Side-chain replacements in a nanobody directed at a Herbaspirillum winged helix-turn-helix domain

The nanobody covers a surface made of beta strands, adjoining loops and parts of nearby helices on a winged helix-turn-helix domain-containing protein from Herbaspirillum. Every structure and effect on binding described here is a model's plausible estimate, and none has been measured.

Target sequence: MSSRIDQLAEILRTTPGNSREDQRSRMMKAMQRTGHITTFEAMRFLDVYDPRPRIYELRGEGKPVKTVMRIEQTESGEHHRIGVYILEGK

Starting nanobody: QVQLQESGGGLVQAGGSLRLSCATSTHSLRNYLMAWFRQAPGKEREFVAVLIGDSGRTDYANSVKNRFTISRDNAKNTVYLQMNSLKPEDTAVYYCAALNFAPLSVRSVLGFNWGQGTQVTVSS

Co-folded model of the target and the binder:
């Protein structure tokens, strides 16, 4: 069984490119194939500079993306949000 | 790694009800995002319902909203999916999934752990 990092790396390798469309496509594939993608994972492993505008764009295209999580305070005491994005089926 | 075991699947007539159970090996469900997914033959796995462990918030796929309810029993470390008004299109293998966010930093790699699945068949 491939590790999650290997699964995300395969998506990036097979769906390369720097356009907003390329980034949205990689995020869609991650959600379709693995059930979800997080903000950090999209940035770190899918080469998506800013995942949140990409999610907004996907929703504008009619893709049924749900944001299902918020994250509590960091070690510094600051409140940070980490999106867990899930694709509702077609 | 949390272990998950689904049960409660079976054959039911359209309009009927079933309750699925997902027994977990954790004593700290509050640390988990718990979800149900389903996969029908020849189709991609799809989201059904989610329960966020720390807040208790729930959300549902539009196709099951108002028919299905995700819930938990913290004393039994078990998550449930109550399925009412079942339709033939609900026929699928139902998977419990768990995402542990207790060791969270913004840089964590967070994969779902999956159960083995339980078959639900809704006859017309």
């Amino acid at each position: 069984m491939s590790s999650r990092i290997d699964q995300l790396a395969e998506i990036l390798r097979t769906t390369p490119g720097n356009s907003r469309e390329d980034q949205r496509s990689r995020m869609m594939k991650a959600m379709q194939r693995t059930g979800h993608i997080t903000t950090f994972e999209a940035m770190r492993f899918l080469d998506v500079y800013d995942p949140r505008p990409r999610i907004y764009e996907l929703r504008g295209e009619g893709k049924p993306v749900k944001t299902v999580m918020r994250i509590e305070q960091t070690e510094s005491g600051e409140h940070h949000r980490i999106g867990v994005y899930i694709l509702e089926g077609k | 790694q949390v272990q998950l075991q689904e049960s409660g699947g079976g054959l039911v007539q359209a309009g009927g009800s079933l309750r699925l159970s997902c027994a977990t090996s954790t004593h700290s469900l509050r640390n988990y995002l718990m979800a149900w997914f389903r996969q029908a033959p020849g189709k991609e796995r799809e989201f059904v319902a989610v329960l966020i462990g720390d807040s208790g918030r729930t959300d549902y796929a539009n196709s099951v909203k108002n028919r299905f309810t995700i819930s938990r029993d913290n004393a039994k470390n078990t998550v449930y999916l109550q399925m009412n008004s079942l339709k033939p299109e609900d026929t699928a293998v139902y998977y419990c999934a768990a995402l542990n966010f207790a060791p969270l930093s913004v840089r964590s790699v967070l994969g779902f752990n999956w159960g083995q699945g339980t078959q639900v068949t809704v006859s017309s």

Numbering is sequential along each chain and follows no antibody scheme. All replacements are in the binder, and each candidate is built on and compared with the running best, initially the starting nanobody.

With I52N, the binder is predicted to hold the target about as tightly as before. In CDR2, Ile52 rests against target Val68, whereas Asn52 lies against target Met69, and the backbone of binder Leu104 gains a hydrogen bond to target Gln73. These exchanges appear to balance, and the starting design stays.

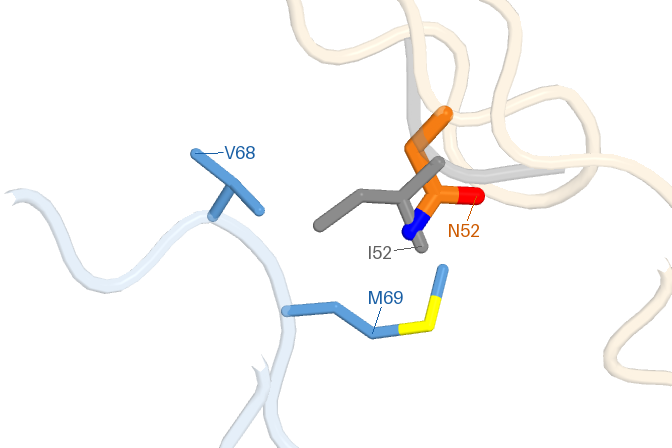
I52N beside target Val68 and Met69, with the old side chain in gray, the new one in orange and target residues in blue. Only one of the repeated predictions is pictured each time, with dashes for its possible hydrogen bonds; some don't hold up in repeat predictions, and the text doesn't count them.

If V50I+I52N+F101I+V106S is introduced, the predicted verdict is a large improvement. The pose shifts, and in CDR2 Ile50 packs against target Val68 and Met69, where valine only grazed Val68; Asn52 again meets Met69. In CDR3, Phe101 had no stable partner, but Ile101 sits on target Ile71 and forms a backbone hydrogen bond to Gln73, while position 106 stays peripheral. Fuller coverage of the hydrophobic strand surface plausibly outweighs the loss of contacts with target Ile5 and Glu41. This becomes the running best.

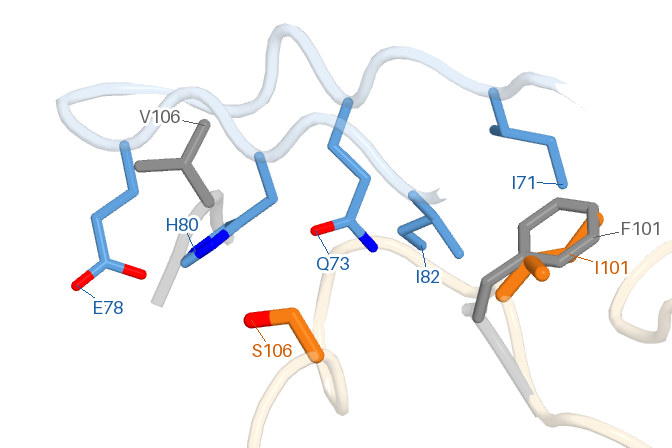
V106S and F101I near target Ile71, Gln73, Glu78, His80 and Ile82, with the old binder laid onto the new pose.

Against the target, I50K+S106N+L110M makes for a much worse binder in the prediction, with no reliable pose. Ile50 had covered target Val68 and Met69, and Leu110 had leaned on target Arg44. A lysine charge on that nonpolar patch is a likely liability, though the three replacements cannot be separated.

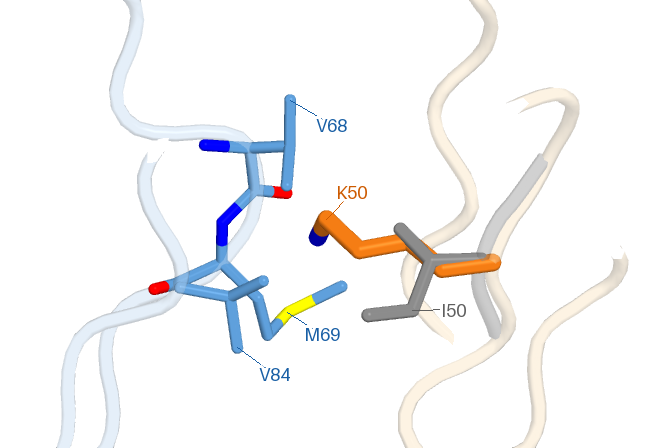
I50K near target Val68, Met69 and Val84, with the variant laid onto the earlier design's pose.

With I50V, binding is predicted to be far looser. Valine keeps target Val68 but loses Met69, and the pose moves, bringing binder Val109 back to target Ile5. This single reversion suggests that the extra carbon of isoleucine is an important part of the earlier gain.

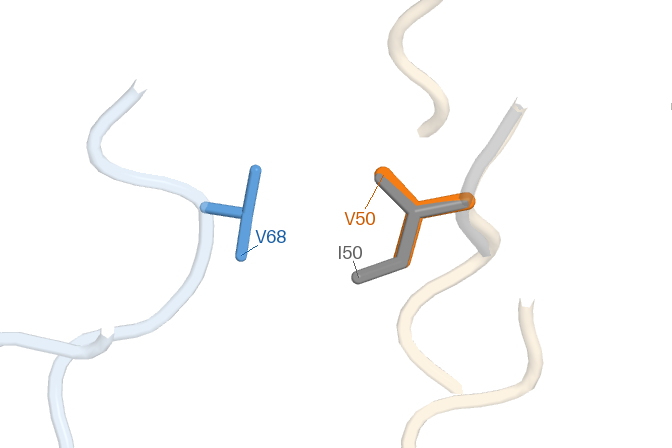
I50V beside target Val68, with the old binder laid onto the new pose.

If L99M+R107S+S108G is introduced, the computed verdict is improvement. Met99 brushes target Thr38, Ile82 and Val84, which leucine did not steadily reach, while Ser107 gives up arginine's faint contact with target Phe40 and position 108 remains free. In the shifted pose, binder Ile101 adds packing on target Ile82 and binder Asn62 loses its hydrogen bond to target Glu88. Smaller residues may let CDR3 settle better, but no single replacement can be credited. All three are carried forward.

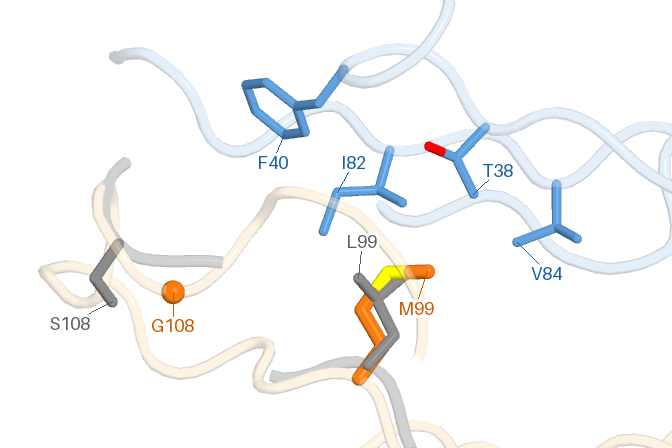
L99M and S108G with target Thr38, Phe40, Ile82 and Val84.

Against the target, I50G makes for a far poorer predicted binder, one the model cannot place with confidence. Removing the side chain presumably leaves a hollow over target Val68 and Met69.

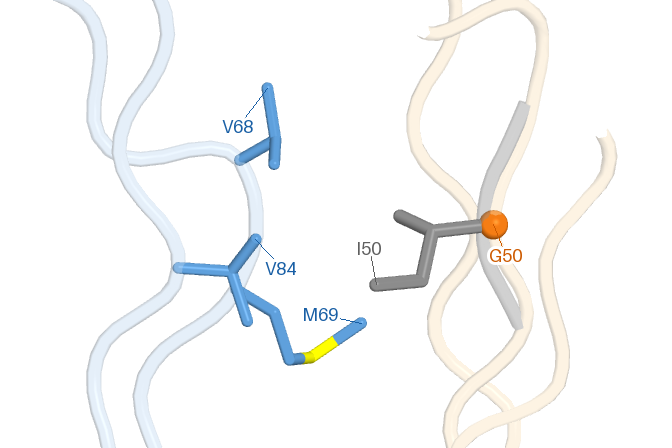
I50G near target Val68, Met69 and Val84, with the variant laid onto the earlier design's pose.

With G111E, the binder is expected to bind much more loosely. Gly111 in CDR3 only skims target Glu41, whereas glutamate lies against target Arg4 and the pose shifts. Despite some new contacts, binder Leu33, Phe37 and Asp59 lose their packing on target Ile71, His36 and Val68, respectively. There may be too little room here for a side chain.

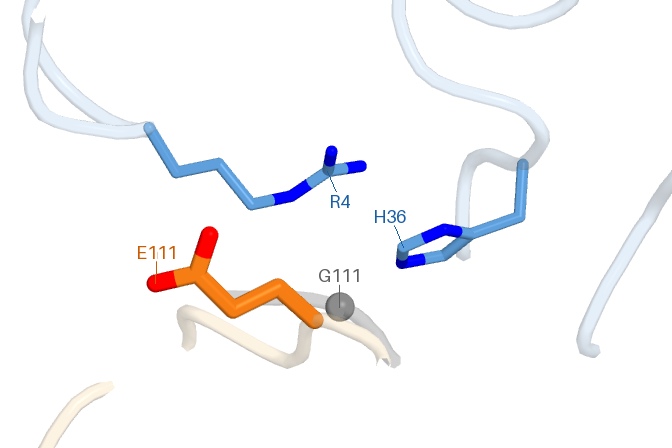
G111E with target Arg4 and His36, the old binder laid onto the new pose.

If L51P is introduced, the predicted verdict is severe impairment, and no dependable pose emerges. Leu51 scarcely meets target Met69, so lost contact explains little. Proline more likely distorts the backbone between binder Ile50 and Asn52.

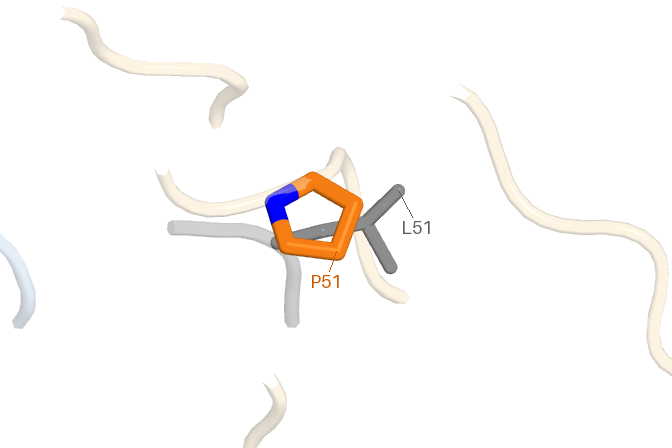
L51P, with the variant laid onto the earlier design's pose and no target residue close enough to draw.

Against the target, L33Y+I50L+D59L makes for a much worse modelled binder, again without a trustworthy pose. The candidate alters Leu33 of CDR1, which covers target Met69 and Ile71, reshapes the side chain over target Val68 and Met69, and removes the salt bridge from Asp59 to target Lys66. Any of these could be responsible.

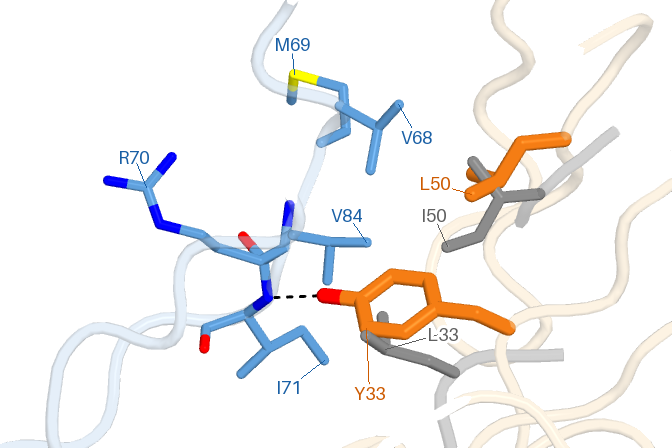
L33Y and I50L with target Val68, Met69, Arg70, Ile71 and Val84.

With L33V+L51I+A102Q+V109Y, predicted binding is about level with the running best. Val33 keeps leucine's contacts with target Met69 and Ile71, Ile51 stays marginal, and position 102 still has no steady partner. Tyr109 trades valine's packing on target Phe40 for packing on Glu41 and Phe45 and a hydrogen bond to Glu41, while binder Leu110 takes over Phe40. The set is tolerated but not retained.

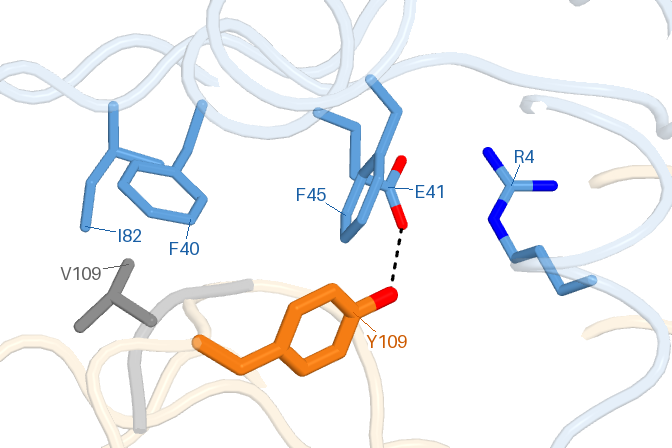
V109Y with target Arg4, Phe40, Glu41, Phe45 and Ile82.

If F112E is introduced, the predicted verdict is improvement. Phe112 in CDR3 packs against target His36, whereas glutamate only just reaches target Arg4. Elsewhere, binder Gly108 gains a backbone hydrogen bond to target Thr38, and binder Val109 and Arg45 pack against target Glu41 and Met1, although binder Ile101 leaves target Ile82 and binder Trp114 leaves His36. Removing the ring may let the loop reseat, perhaps helped by a negative charge near Arg4. This is the new running best.

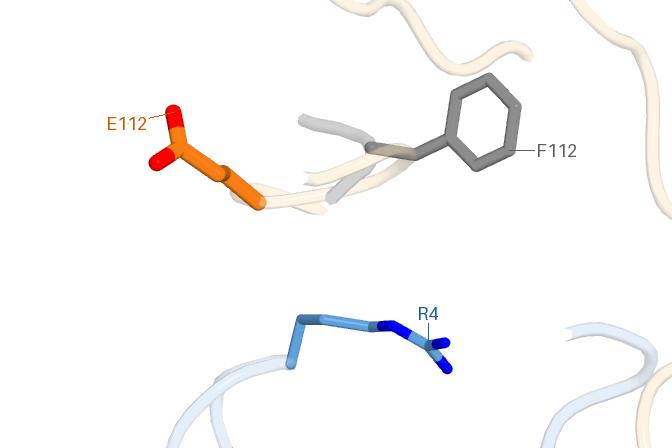
F112E beside target Arg4, with the old binder laid onto the new pose.

Against the target, I101F+S107H+G111S makes for a far worse binder by computation. Phe101 covers target Ile71 and Ile82 but lacks the backbone hydrogen bond to Gln73, and His107 and Ser111 contribute little contact. Binder Arg45, Arg57 and Val109 lose target Met1, Met69 and Phe40, respectively. A new salt bridge from binder Glu112 to target Arg4 evidently does not compensate.

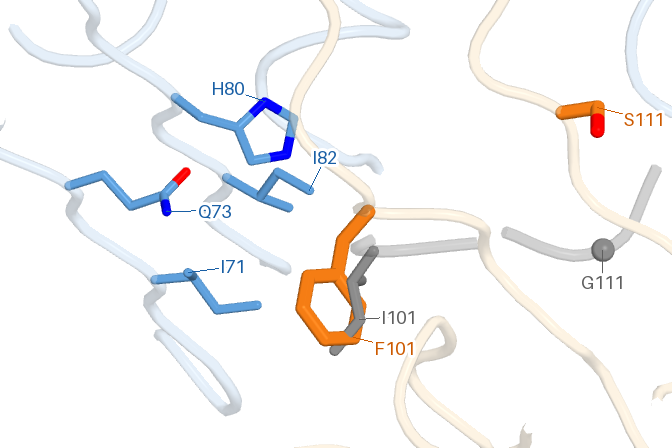
I101F and G111S with target Ile71, Gln73, His80 and Ile82.

With I50S+G108W+L110I, binding is predicted to be much looser, and the pose is uncertain. Small, polar serine replaces the isoleucine that now spans target Val68, Met69 and Val84. The other replacements add bulk or branching where the CDR3 backbone hydrogen-bonds to target Thr38, His36 and Glu41, so both regions may suffer.

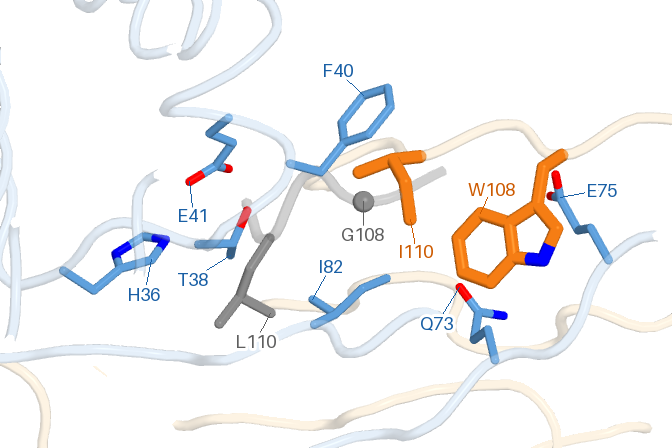
G108W and L110I near target His36, Thr38, Phe40, Glu41, Gln73, Glu75 and Ile82, with the variant laid onto the earlier design's pose.

If I101V+A102V+G111M is introduced, the expected verdict is a large impairment. Val101 keeps target Ile71 without the hydrogen bond to Gln73, and Val102 loses alanine's light touch on Gln73. Met111 reaches target His36, but binder Gly108 and Val109 release target Thr38 and Glu41, as though the loop were pushed out of place.

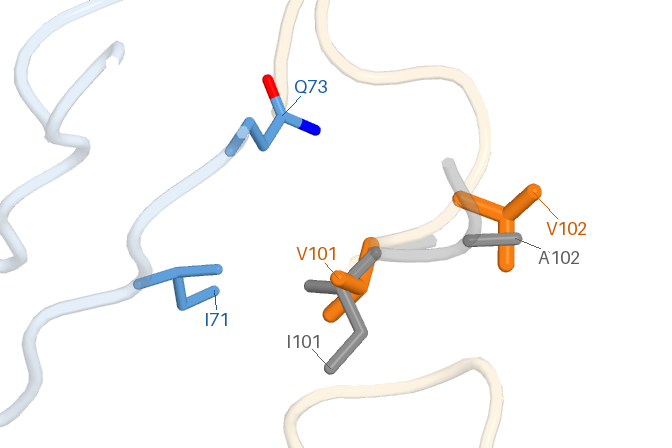
I101V and A102V with target Ile71 and Gln73.

Against the target, R57M+D59Y+S107F+G108I makes for a much weaker predicted binder. Tyr59 packs against target Val68 and Ile86, and Phe107 against target Phe40 and Ile82, but Met57 meets target Met69 less closely than arginine did. The pose shifts, the salt bridge and binder Tyr60's backbone hydrogen bond to target Lys66 disappear, and position 108 loses its bond to target Thr38. The added hydrophobic contact seems a poor substitute for these polar anchors.

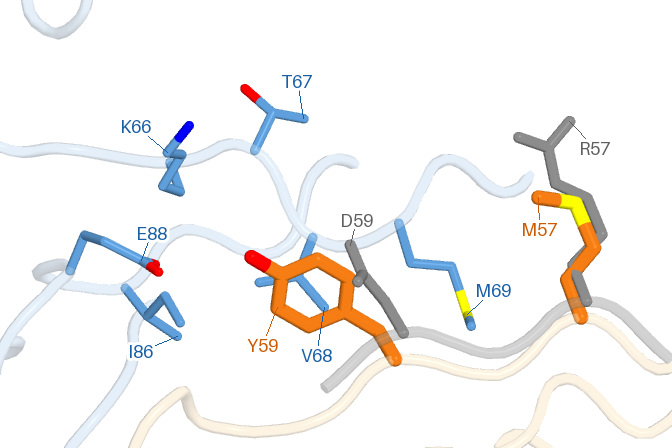
D59Y and R57M with target Lys66, Thr67, Val68, Met69, Ile86 and Glu88.

With I50V+N52Q+S107D+G111W, the binder is predicted to bind far more loosely, and no convincing pose is found. The candidate changes two residues lying on target Met69, adds a charge near target Phe40 and puts a large ring near target Arg4. Earlier results cast suspicion on Val50 and the loss of Gly111.

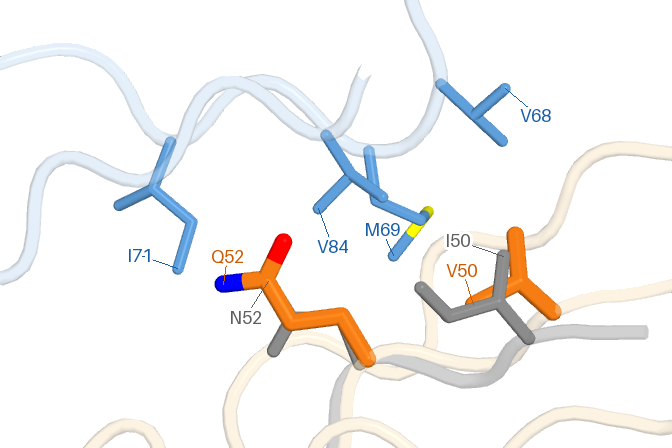
I50V and N52Q with target Val68, Met69, Ile71 and Val84.

If V109H is introduced, the computed verdict is impairment. Valine nestles among target Arg4, Phe40, Glu41 and Phe45, and histidine exchanges that packing for contact with target Ile5 and a hydrogen bond to Glu41. Binder Phe37 and Arg57 also lose target Gly35 and Met69. The tolerated Tyr109 bonded to Glu41 too but packed on Phe45, which suggests that packing matters more here than the hydrogen bond.

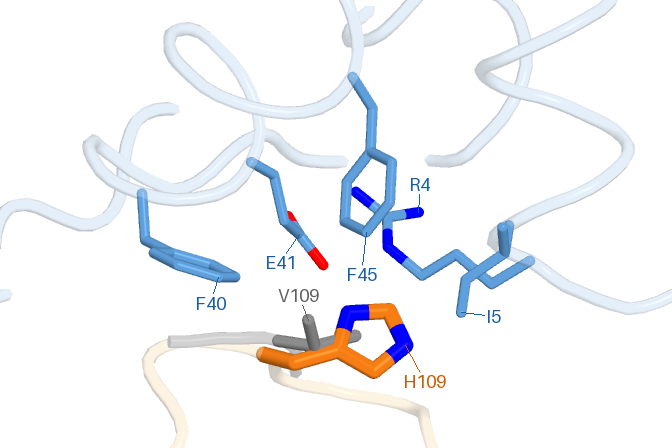
V109H with target Arg4, Ile5, Phe40, Glu41 and Phe45.

Against the target, I101L+S107R+G108S+E112F makes for a far worse binder in the model. Three starting residues return: Arg107 has no stable partner, Ser108 lacks the bond to target Thr38, and Phe112 packs against target His36 and Val84. Leu101 keeps target Ile71 but loses the Gln73 bond, and in the shifted pose binder Arg45 parts from target Met1 and Gly35. The result is consistent with undoing earlier gains in CDR3.

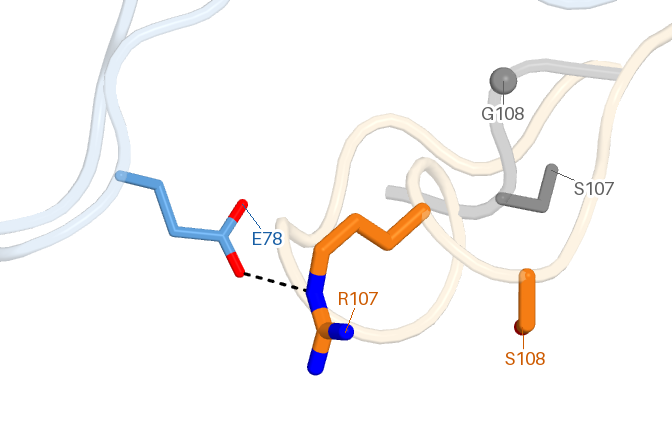
G108S and S107R with target Glu78, the old binder laid onto the new pose.

The best design overall carries V50I+I52N+L99M+F101I+V106S+R107S+S108G+F112E. It has a confidently modelled interface and is predicted to bind far better than the starting nanobody.

Final nanobody: QVQLQESGGGLVQAGGSLRLSCATSTHSLRNYLMAWFRQAPGKEREFVAILNGDSGRTDYANSVKNRFTISRDNAKNTVYLQMNSLKPEDTAVYYCAAMNIAPLSSSGVLGENWGQGTQVTVSS

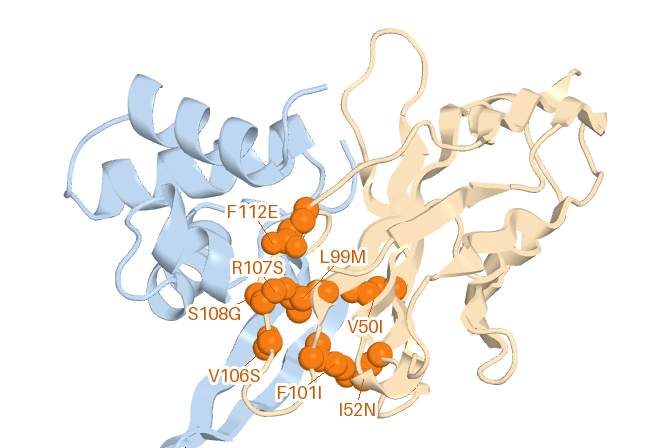
The whole final complex, with the target in pale blue, the binder in pale orange and side chains that differ from the start as orange spheres.

For this target, the predictions favor close aliphatic packing on the strand residues Val68, Met69, Ile71 and Val84. Isoleucine at binder position 50 has the clearest support, since valine and glycine each fare much worse on their own. Leucine, or apparently valine, suits position 33. Isoleucine is favored at 101, where it packs on target Ile71 with a backbone bond to Gln73, although its alternatives appear only in combinations. Around this core, the favored design keeps binder Asp59 paired with target Lys66, framework Phe37 and Phe47 on target His36 and Ile86, and backbone bonds from binder Tyr60 and Asn62 to target Lys66 and Glu88.

In CDR3, the predictions favor small residues at 107 and 108, glycine at 111 and glutamate over phenylalanine at 112, with the backbone of 108 and 110 bonding to target Thr38, His36 and Glu41. Position 109 is best served by a side chain that packs by target Phe40 and Phe45, as valine does. They argue against proline at 51, histidine at 109, shortening the side chain at 50, and adding bulk that gains contacts at the cost of the existing polar anchors.